Side-chain changes in a nanobody directed at a RimJ/RimL family N-acetyltransferase

The target is a RimJ/RimL family protein N-acetyltransferase from Microbacteriaceae, possibly a single domain of it.

Target sequence: MAVPFRGRGLLTEAAHAVVEFGFDSAPAGLGLVRIEWHAYAGNVASARVARRVGFHFEGTLRLGAAGRNGREDDWVAGMLVGDREKSPAWSILP

Starting nanobody, numbered sequentially along the chain: QVQLQESGGGLVAAGGSLRLSCAASGNGAIPIISGWYRQAPGKERELVASITVGGSTNYADSVKGRFTISRDNAKNTVYLAMASLKPEDTAVYYCAADVVDDSGRLTLRLDDFDYWGQGTQVTVSS

Co-folded model of the target and the binder:
Amino acid sequence: MAVPFRGRGLLTEAAHAVVEFGFDSAPAGLGLVRIEWHAYAGNVASARVARRVGFHFEGTLRLGAAGRNGREDDWVAGMLVGDREKSPAWSILP
Amino acid sequence: QVQLQESGGGLVAAGGSLRLSCAASGNGAIPIISGWYRQAPGKERELVASITVGGSTNYADSVKGRFTISRDNAKNTVYLAMASLKPEDTAVYYCAADVVDDSGRLTLRLDDFDYWGQGTQVTVSS
Repeated sequence: MAVPFRGRGLLTEAAHAVVEFGFDSAPAGLGLVRIEWHAYAGNVASARVARRVGFHFEGTLRLGAAGRNGREDDWVAGMLVGDREKSPAWSILP
Repeated sequence: QVQLQESGGGLVAAGGSLRLSCAASGNGAIPIISGWYRQAPGKERELVASITVGGSTNYADSVKGRFTISRDNAKNTVYLAMASLKPEDTAVYYCAADVVDDSGRLTLRLDDFDYWGQGTQVTVSS
């Protein structure tokens, strides 16, 4: 990777492995067709990992999550089995 | 619902070893990414090792070759074996996890975890 060390996430590598496990056929994996990412709105660090993994941003659910201090906006992205495209630009990220 | 409990911390001389445990309990949740984080005084929390339900592991460069993360699925427990400890490894160690939810969907939160342990202190003396 040509970027500085801080641009390489341990979570990015773990997420790739879990996504592969989720999509792989049984019994090696779960045979899923869709995997989701969610985060409380504002968690840009999590969003950057999800984009790097290949999730496609799908939107913000208004007060869609139960947070520690009440309901919070929920960021949602998805990945489908067979996705070949680079992630589109994410409106919540530069 | 899901609770994570760390254990195994303590005081150890430089060059020594410790083994941390993170036991998961709770209704219907299965950890699919588990991580060990550490936070030294005055510093930000950093991820040092991760392991997935499938057994894939990743390590921070600062601990590669010295720390080993592993899991026992039957006990829902994740371990961090720490060897060749250095004073700079002194920190509170936390475990955190993403889990499969009770609907059977695979949802990742990635650095936005709701499930954290309370922490266990590791102190490495010179």

All structures and binding effects described here are computed rather than measured, and may be mistaken.

The first design changes the binder's I to Y at position 33, N to A at 58, Y to I at 59 and L to N at 108. I33 rests on target A14 and V18, N58 and, faintly, Y59 meet target L10, and L108 lies against target V18 and F55 while its backbone pairs with E36 and H38. The prediction flags a large loss of affinity, and no reliable pose emerges. A polar asparagine probably suits the hydrophobic surroundings of 108 poorly, though the other mutations may contribute.

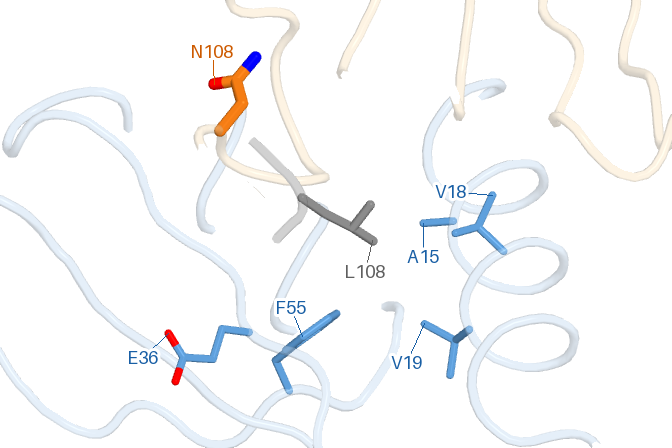
L to N at position 108, laid onto the earlier pose near target V18, E36 and F55, with the old side chain gray, the new one orange and target residues blue. In every panel, a dashed line is a polar contact in that particular model; the text goes by what most predictions agree on, which may be fewer bonds.

Again from the starting binder, the next design takes I to R at position 30, T to I at 52 and N to D at 58. I30 has no stable partner, T52 touches target A14 and V18, and N58 touches L10. Their effect is to strengthen predicted binding, and this becomes the best design so far. The pose shifts: I52 keeps both helix contacts, R30 grazes target L30, D58 leaves L10, and binder V100 reaches L30. Isoleucine plausibly suits the nonpolar helix face, but its share is not isolated.

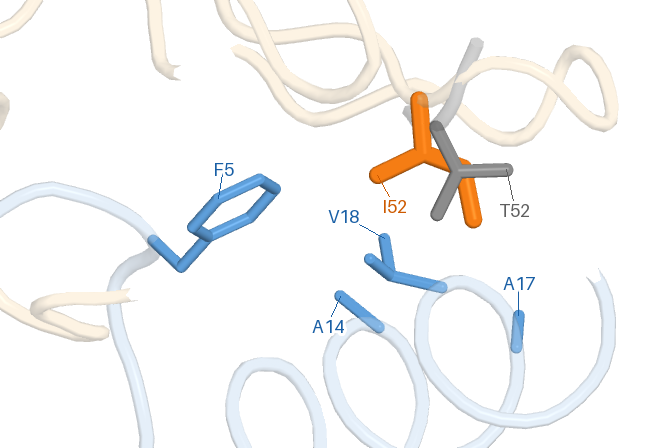
T to I at position 52, with target F5, A14, A17 and V18.

That binder then receives I to T at position 52, T to I at 57, L to F at 110 and D to G at 112. I52 sits on target A14 and V18, and L110 among W37, V49 and A50, while T57 is free and D112 skims Y40. With these in place, the binder roughly matches the best design so far in predicted binding and is not kept. F110 adds target A15, F55 and a backbone bond to L10, but T52 loses A14. The site at 110 seems to accept a larger nonpolar residue, with gains and losses perhaps cancelling.

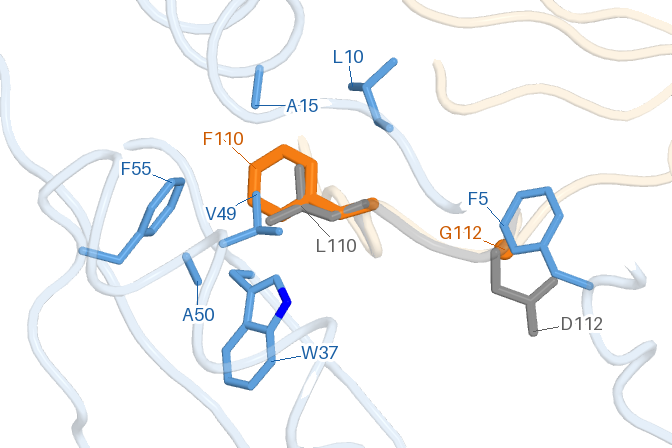
L to F at position 110 and D to G at 112, with target F5, L10, A15, W37, V49, A50 and F55.

Within CDR2, a design combines S to K at position 50, I to L at 52 and V to I at 53. S50 has no lasting contact, I52 covers target A14 and V18, and V53 meets F21. The model signals a loss of affinity. In a shifted pose, I53 retains F21, K50 just reaches L11, and L52 gives up V18. The different branching of leucine may fit this helix less well.

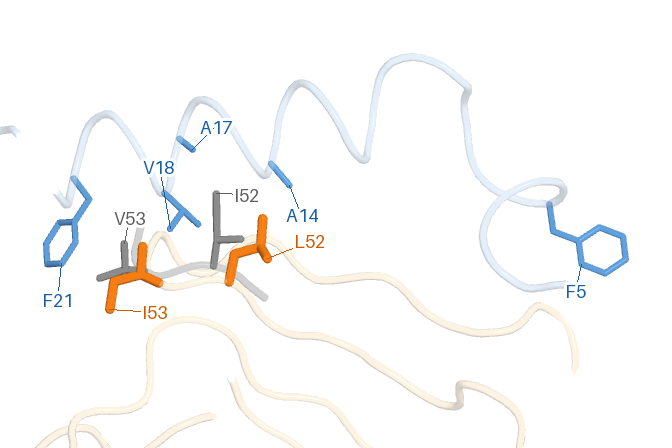
I to L at position 52 and V to I at 53, with target A14, V18 and F21.

A single mutation, F to Y at position 113, alters a CDR3 residue with no stable target contact in the best design so far. What it does is reduce predicted binding. Y113 reaches target P4 and binder R109 gains a salt bridge with D74, but I52 loses A14 and binder R105 loses its salt bridge with E36. The added hydroxyl appears to cost more elsewhere than it earns locally.

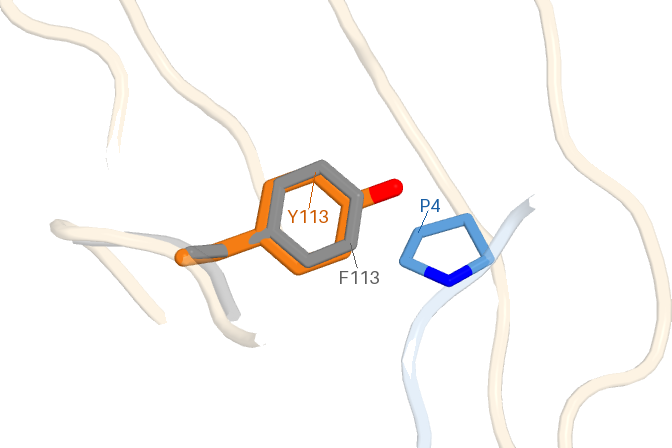
F to Y at position 113, with target P4.

Another design joins F to Y at position 113 with I to T at 52, V to I at 53 and T to I at 107. Of the old residues, F113 is free, I52 touches target A14 and V18, V53 touches F21, and T107 touches H38. So modified, the binder is predicted to underperform the best design so far. Both new isoleucines keep their partners, but T52 loses A14, and the shifted pose brings binder D58 near the like charge of target E13. Y113, already unfavorable alone, may explain part of the decline.

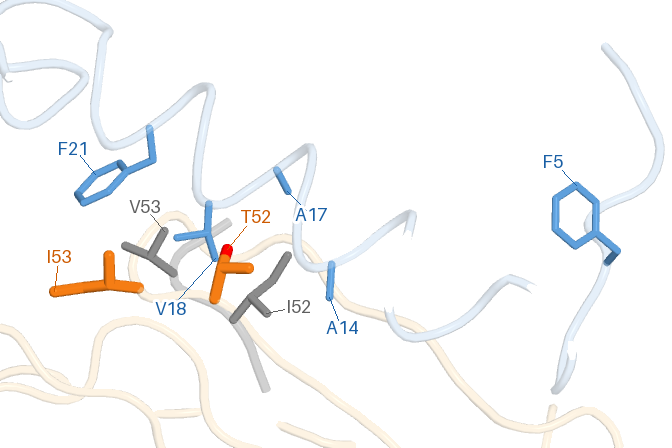
I to T at position 52 and V to I at 53, with target A14, V18 and F21.

G to V at position 54 places a side chain where CDR2 has no steady contact with the target. The calculation points to a gain in affinity, and this is now the best design so far. V54 settles against target F21, which binder V53 also touches. Since nothing else is mutated, the gain belongs to valine, probably because it buries more of the aromatic ring.

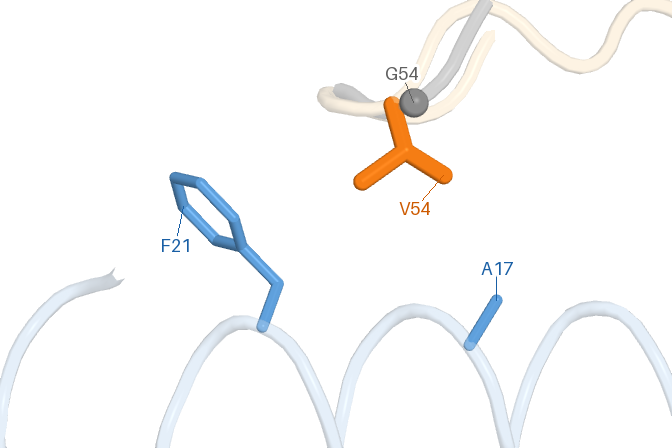
G to V at position 54, with target A17 and F21.

Onto this background come I to L at position 52, L to I at 106, L to Y at 110 and D to N at 112. I52 contacts target A14 and V18, L106 contacts L32 and I35, L110 contacts W37, V49 and A50, and D112 brushes M1 and Y40. The net effect is much weaker predicted binding. Although I106 adds target V18 and L30, and N112 hydrogen-bonds to Y40, L52 loses V18 and Y110 leaves V49 and A50 for R6, L11 and A15. As phenylalanine appears tolerated at 110, the hydroxyl may be what displaces tyrosine.

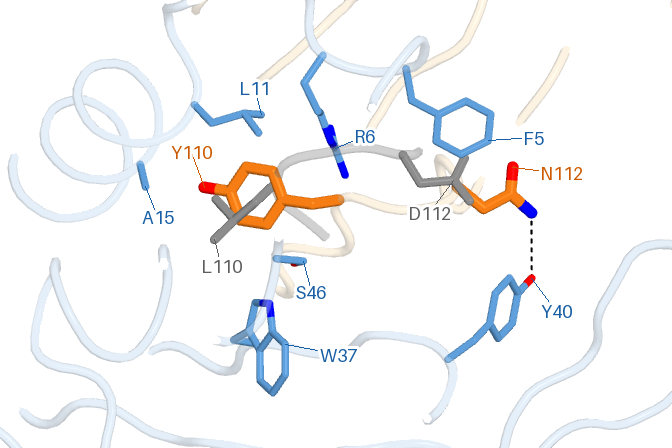
L to Y at position 110 and D to N at 112, with target R6, L11, A15, W37 and Y40.

The next design has V to A at position 54, L to E at 106 and D to E at 111. V54 lies on target F21, L106 lies on L32 and I35, and D111 touches S46 and hydrogen-bonds to N43. Carrying these, the binder falls far below the best design so far in predicted affinity. The pose moves, A54 does not reach F21, and E111 loses the N43 bond. E106 keeps its backbone pairing with target E36 but puts a charge against hydrophobic residues, which is probably costly.

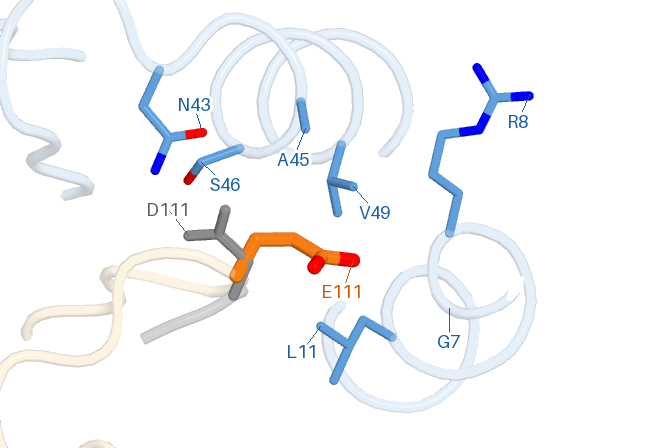
D to E at position 111, with target L11, N43 and S46.

A further design makes I to L at position 33, R to Y at 109 and D to Y at 114. I33 and D114 now lack steady partners, whereas R109 rests on target H38 and bonds to S46 through its backbone. A large affinity loss is flagged in the model. Y109 preserves both interactions, Y114 gains target Y40 and L33 grazes V18, while binder I52 loses A14. These contacts do not explain so large a drop.

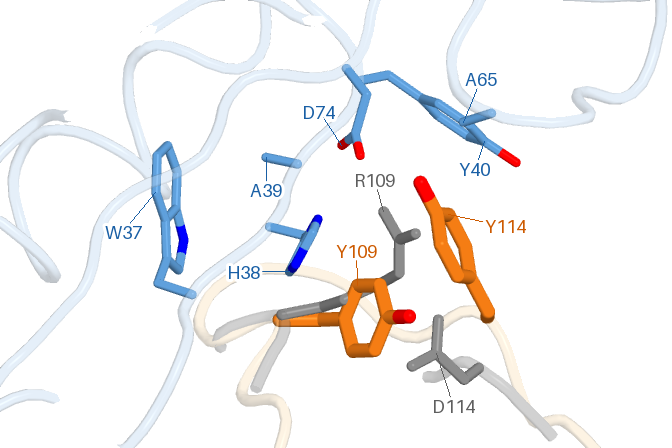
R to Y at position 109 and D to Y at 114, with target H38, Y40 and D74.

In CDR3, L to F at position 108 is tried with R to D at 109 and D to N at 111. L108 sits against target V18 and I35, R109 against H38, and D111 by N43 and S46. What they do is sharply reduce predicted binding, leaving no dependable pose. Added bulk at 108 or the reversed charge at 109 could unsettle the segment that pairs with the target's strand.

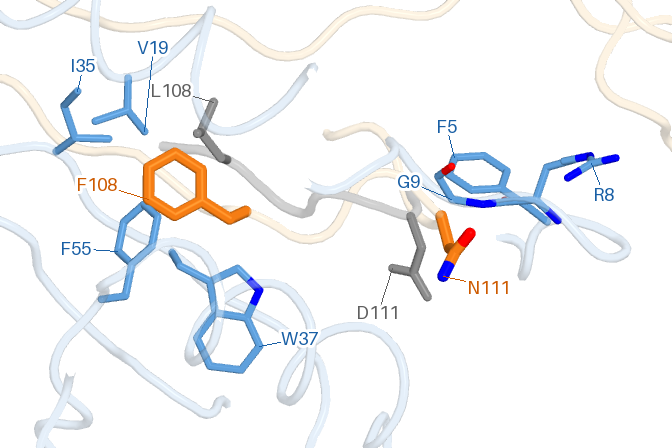
L to F at position 108 and D to N at 111, laid onto the earlier pose near target V19, I35, W37 and F55.

Another combination is I to V at position 33, L to P at 106, R to E at 109 and L to A at 110. I33 is free, L106 pairs its backbone with target E36, R109 touches H38, and L110 meets W37, V49 and A50. With these mutations, the binder is expected to trail the best design so far by a wide margin, and its placement is uncertain. Proline lacks the amide hydrogen used in strand pairing, and alanine would leave the hydrophobic site largely empty, so either may be responsible.

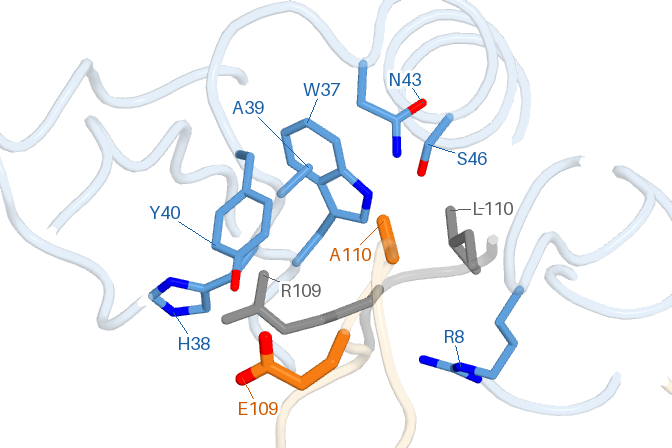
L to A at position 110 and R to E at 109, with target W37, H38 and S46.

L to F at position 108 is next combined with D to Y at 111 and F to H at 113. L108 touches target V18 and I35, D111 bonds to N43, and F113 has no fixed partner. The prediction indicates a steep loss of affinity. F108 adds target A15 and F55, and Y111 spreads over L11, A45, S46 and V49, but the pose shifts, the N43 bond disappears and binder L110 loses A50. The larger rings may gain their contacts by pushing the loop out of place.

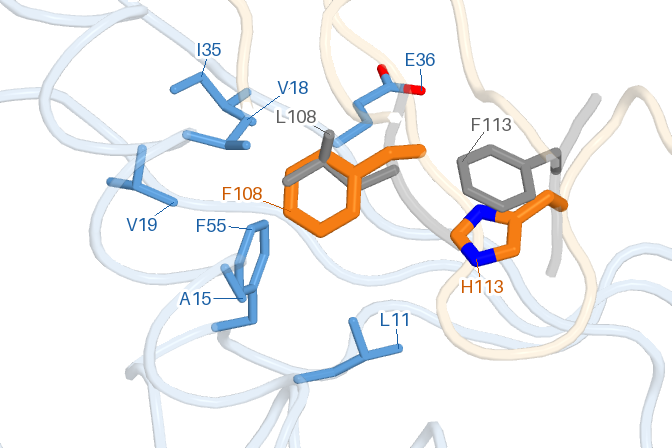
L to F at position 108 and F to H at 113, with target L11, A15, V18, I35 and F55.

The following design takes V to I at position 53, L to A at 108, D to F at 111 and D to A at 112. The old residues meet target F21, V18 and I35, N43 and S46, and marginally M1 and Y40, respectively. Together they greatly weaken predicted binding, and no pose can be trusted. Alanine probably underfills the space at 108, while phenylalanine cannot supply the side-chain hydrogen bond at 111.

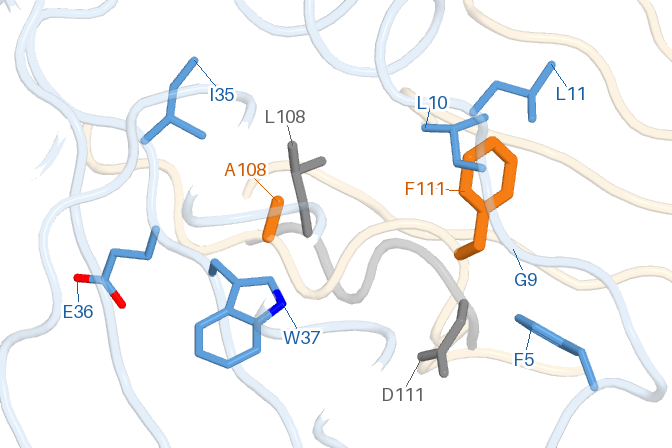
D to F at position 111 and L to A at 108, laid onto the earlier pose near target L10, L11, I35 and W37.

S to I at position 56 changes a CDR2 residue that makes no regular contact with the target. With it in place, the binder is predicted to fall short of the best design so far. I56 only skims target A17, so in this setting it may expose hydrophobic surface with little in return.

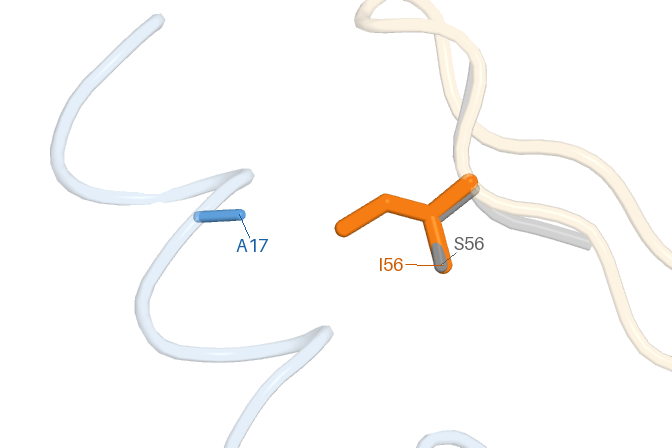
S to I at position 56, with target A17.

S to I at position 56 is then accompanied by V to I at 53, T to I at 107 and D to S at 111. S56 is free, V53 touches target F21, T107 touches H38, and D111 meets N43 and S46. The model flags a gain in affinity, making this the best design so far. I56 now lies on target F5 and E13, I53 retains F21, I107 adds E36, and S111 keeps the N43 bond. Binder L47 also gains target R6, and D58 gains L10. Isoleucine at 56 seems useful only once F5 is within reach. The small, neutral serine may allow this arrangement, but is not tested alone.

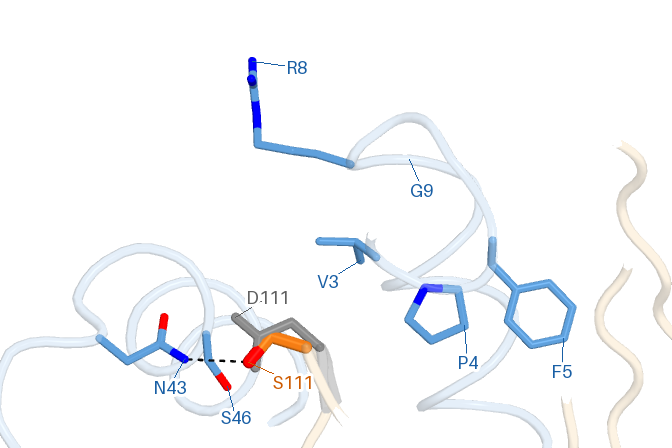
D to S at position 111, with target P4, F5, N43 and S46.

This binder is given T to V at position 57, Y to H at 59, L to H at 108 and L to V at 110. T57 brushes target F5 and L10, Y59 bonds through its backbone to R6, L108 meets V18 and I35, and L110 meets W37, V49 and A50. The result is a severe drop in predicted binding, without a credible pose. A polar ring at 108 and a shorter chain at 110 likely weaken the hydrophobic core of the interface.

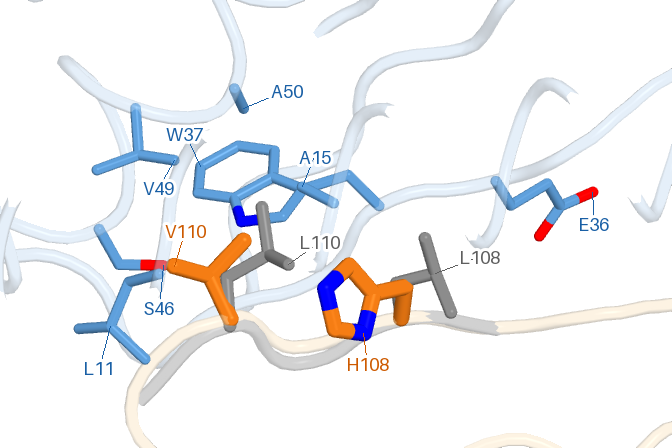
L to H at position 108 and L to V at 110, with target A15, E36, W37, V49 and A50.

In CDR2, a design introduces S to R at position 50, I to F at 51 and V to S at 54. S50 now nestles against target P4 and F5 and bonds to the F5 backbone, I51 grazes F5, and V54 covers F21. With these changes, the binder is predicted to do far worse than the best design so far. R50 only brushes L11, F51 has no partner and S54 loses F21, while binder Y37, L47 and I52 lose interactions with target A2, R6 and F5. Arginine may crowd out the target's N-terminal loop.

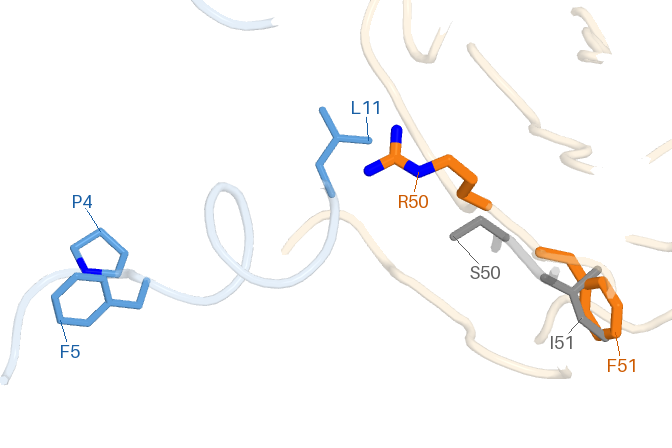
S to R at position 50 and I to F at 51, with target P4, F5 and L11.

The best design overall thus carries I to R at position 30, T to I at 52, V to I at 53, G to V at 54, S to I at 56, N to D at 58, T to I at 107 and D to S at 111. Its interface is confidently modelled, and its predicted binding is far better than that of the start.

Final sequence: QVQLQESGGGLVAAGGSLRLSCAASGNGARPIISGWYRQAPGKERELVASIIIVGITDYADSVKGRFTISRDNAKNTVYLAMASLKPEDTAVYYCAADVVDDSGRLILRLSDFDYWGQGTQVTVSS

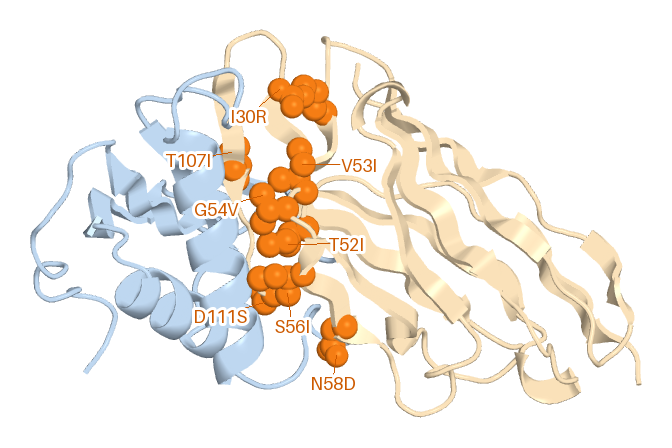
The final complex, with the target pale blue, the binder pale orange and side chains that differ from the start as orange spheres.

The predictions favor a CDR3 that pairs its backbone with target E36 and H38 and anchors itself through leucines: 106 on L32 and I35, 108 on V18 and I35, and 110 on W37, V49 and A50. Every design replacing L108 or R109 fares far worse, though always alongside other mutations, and phenylalanine is the only replacement that appears tolerated at 110. Position 111 seems to need a short polar side chain that bonds to target N43. In CDR2, the models prefer branched hydrophobic residues, with isoleucine at 52 on target A14 and V18, and isoleucine and valine at 53 and 54 on F21, the valine being the best-supported single gain. The target's N-terminal loop is held by a small serine at 50, an aspartate at 58 that forms a salt bridge with R6, and an isoleucine at 56 that appears to help only when it reaches F5. The predictions argue against charge or proline at 106, polar or undersized residues in the leucine sites, long or bulky side chains at 50 and 111, and tyrosine at 113.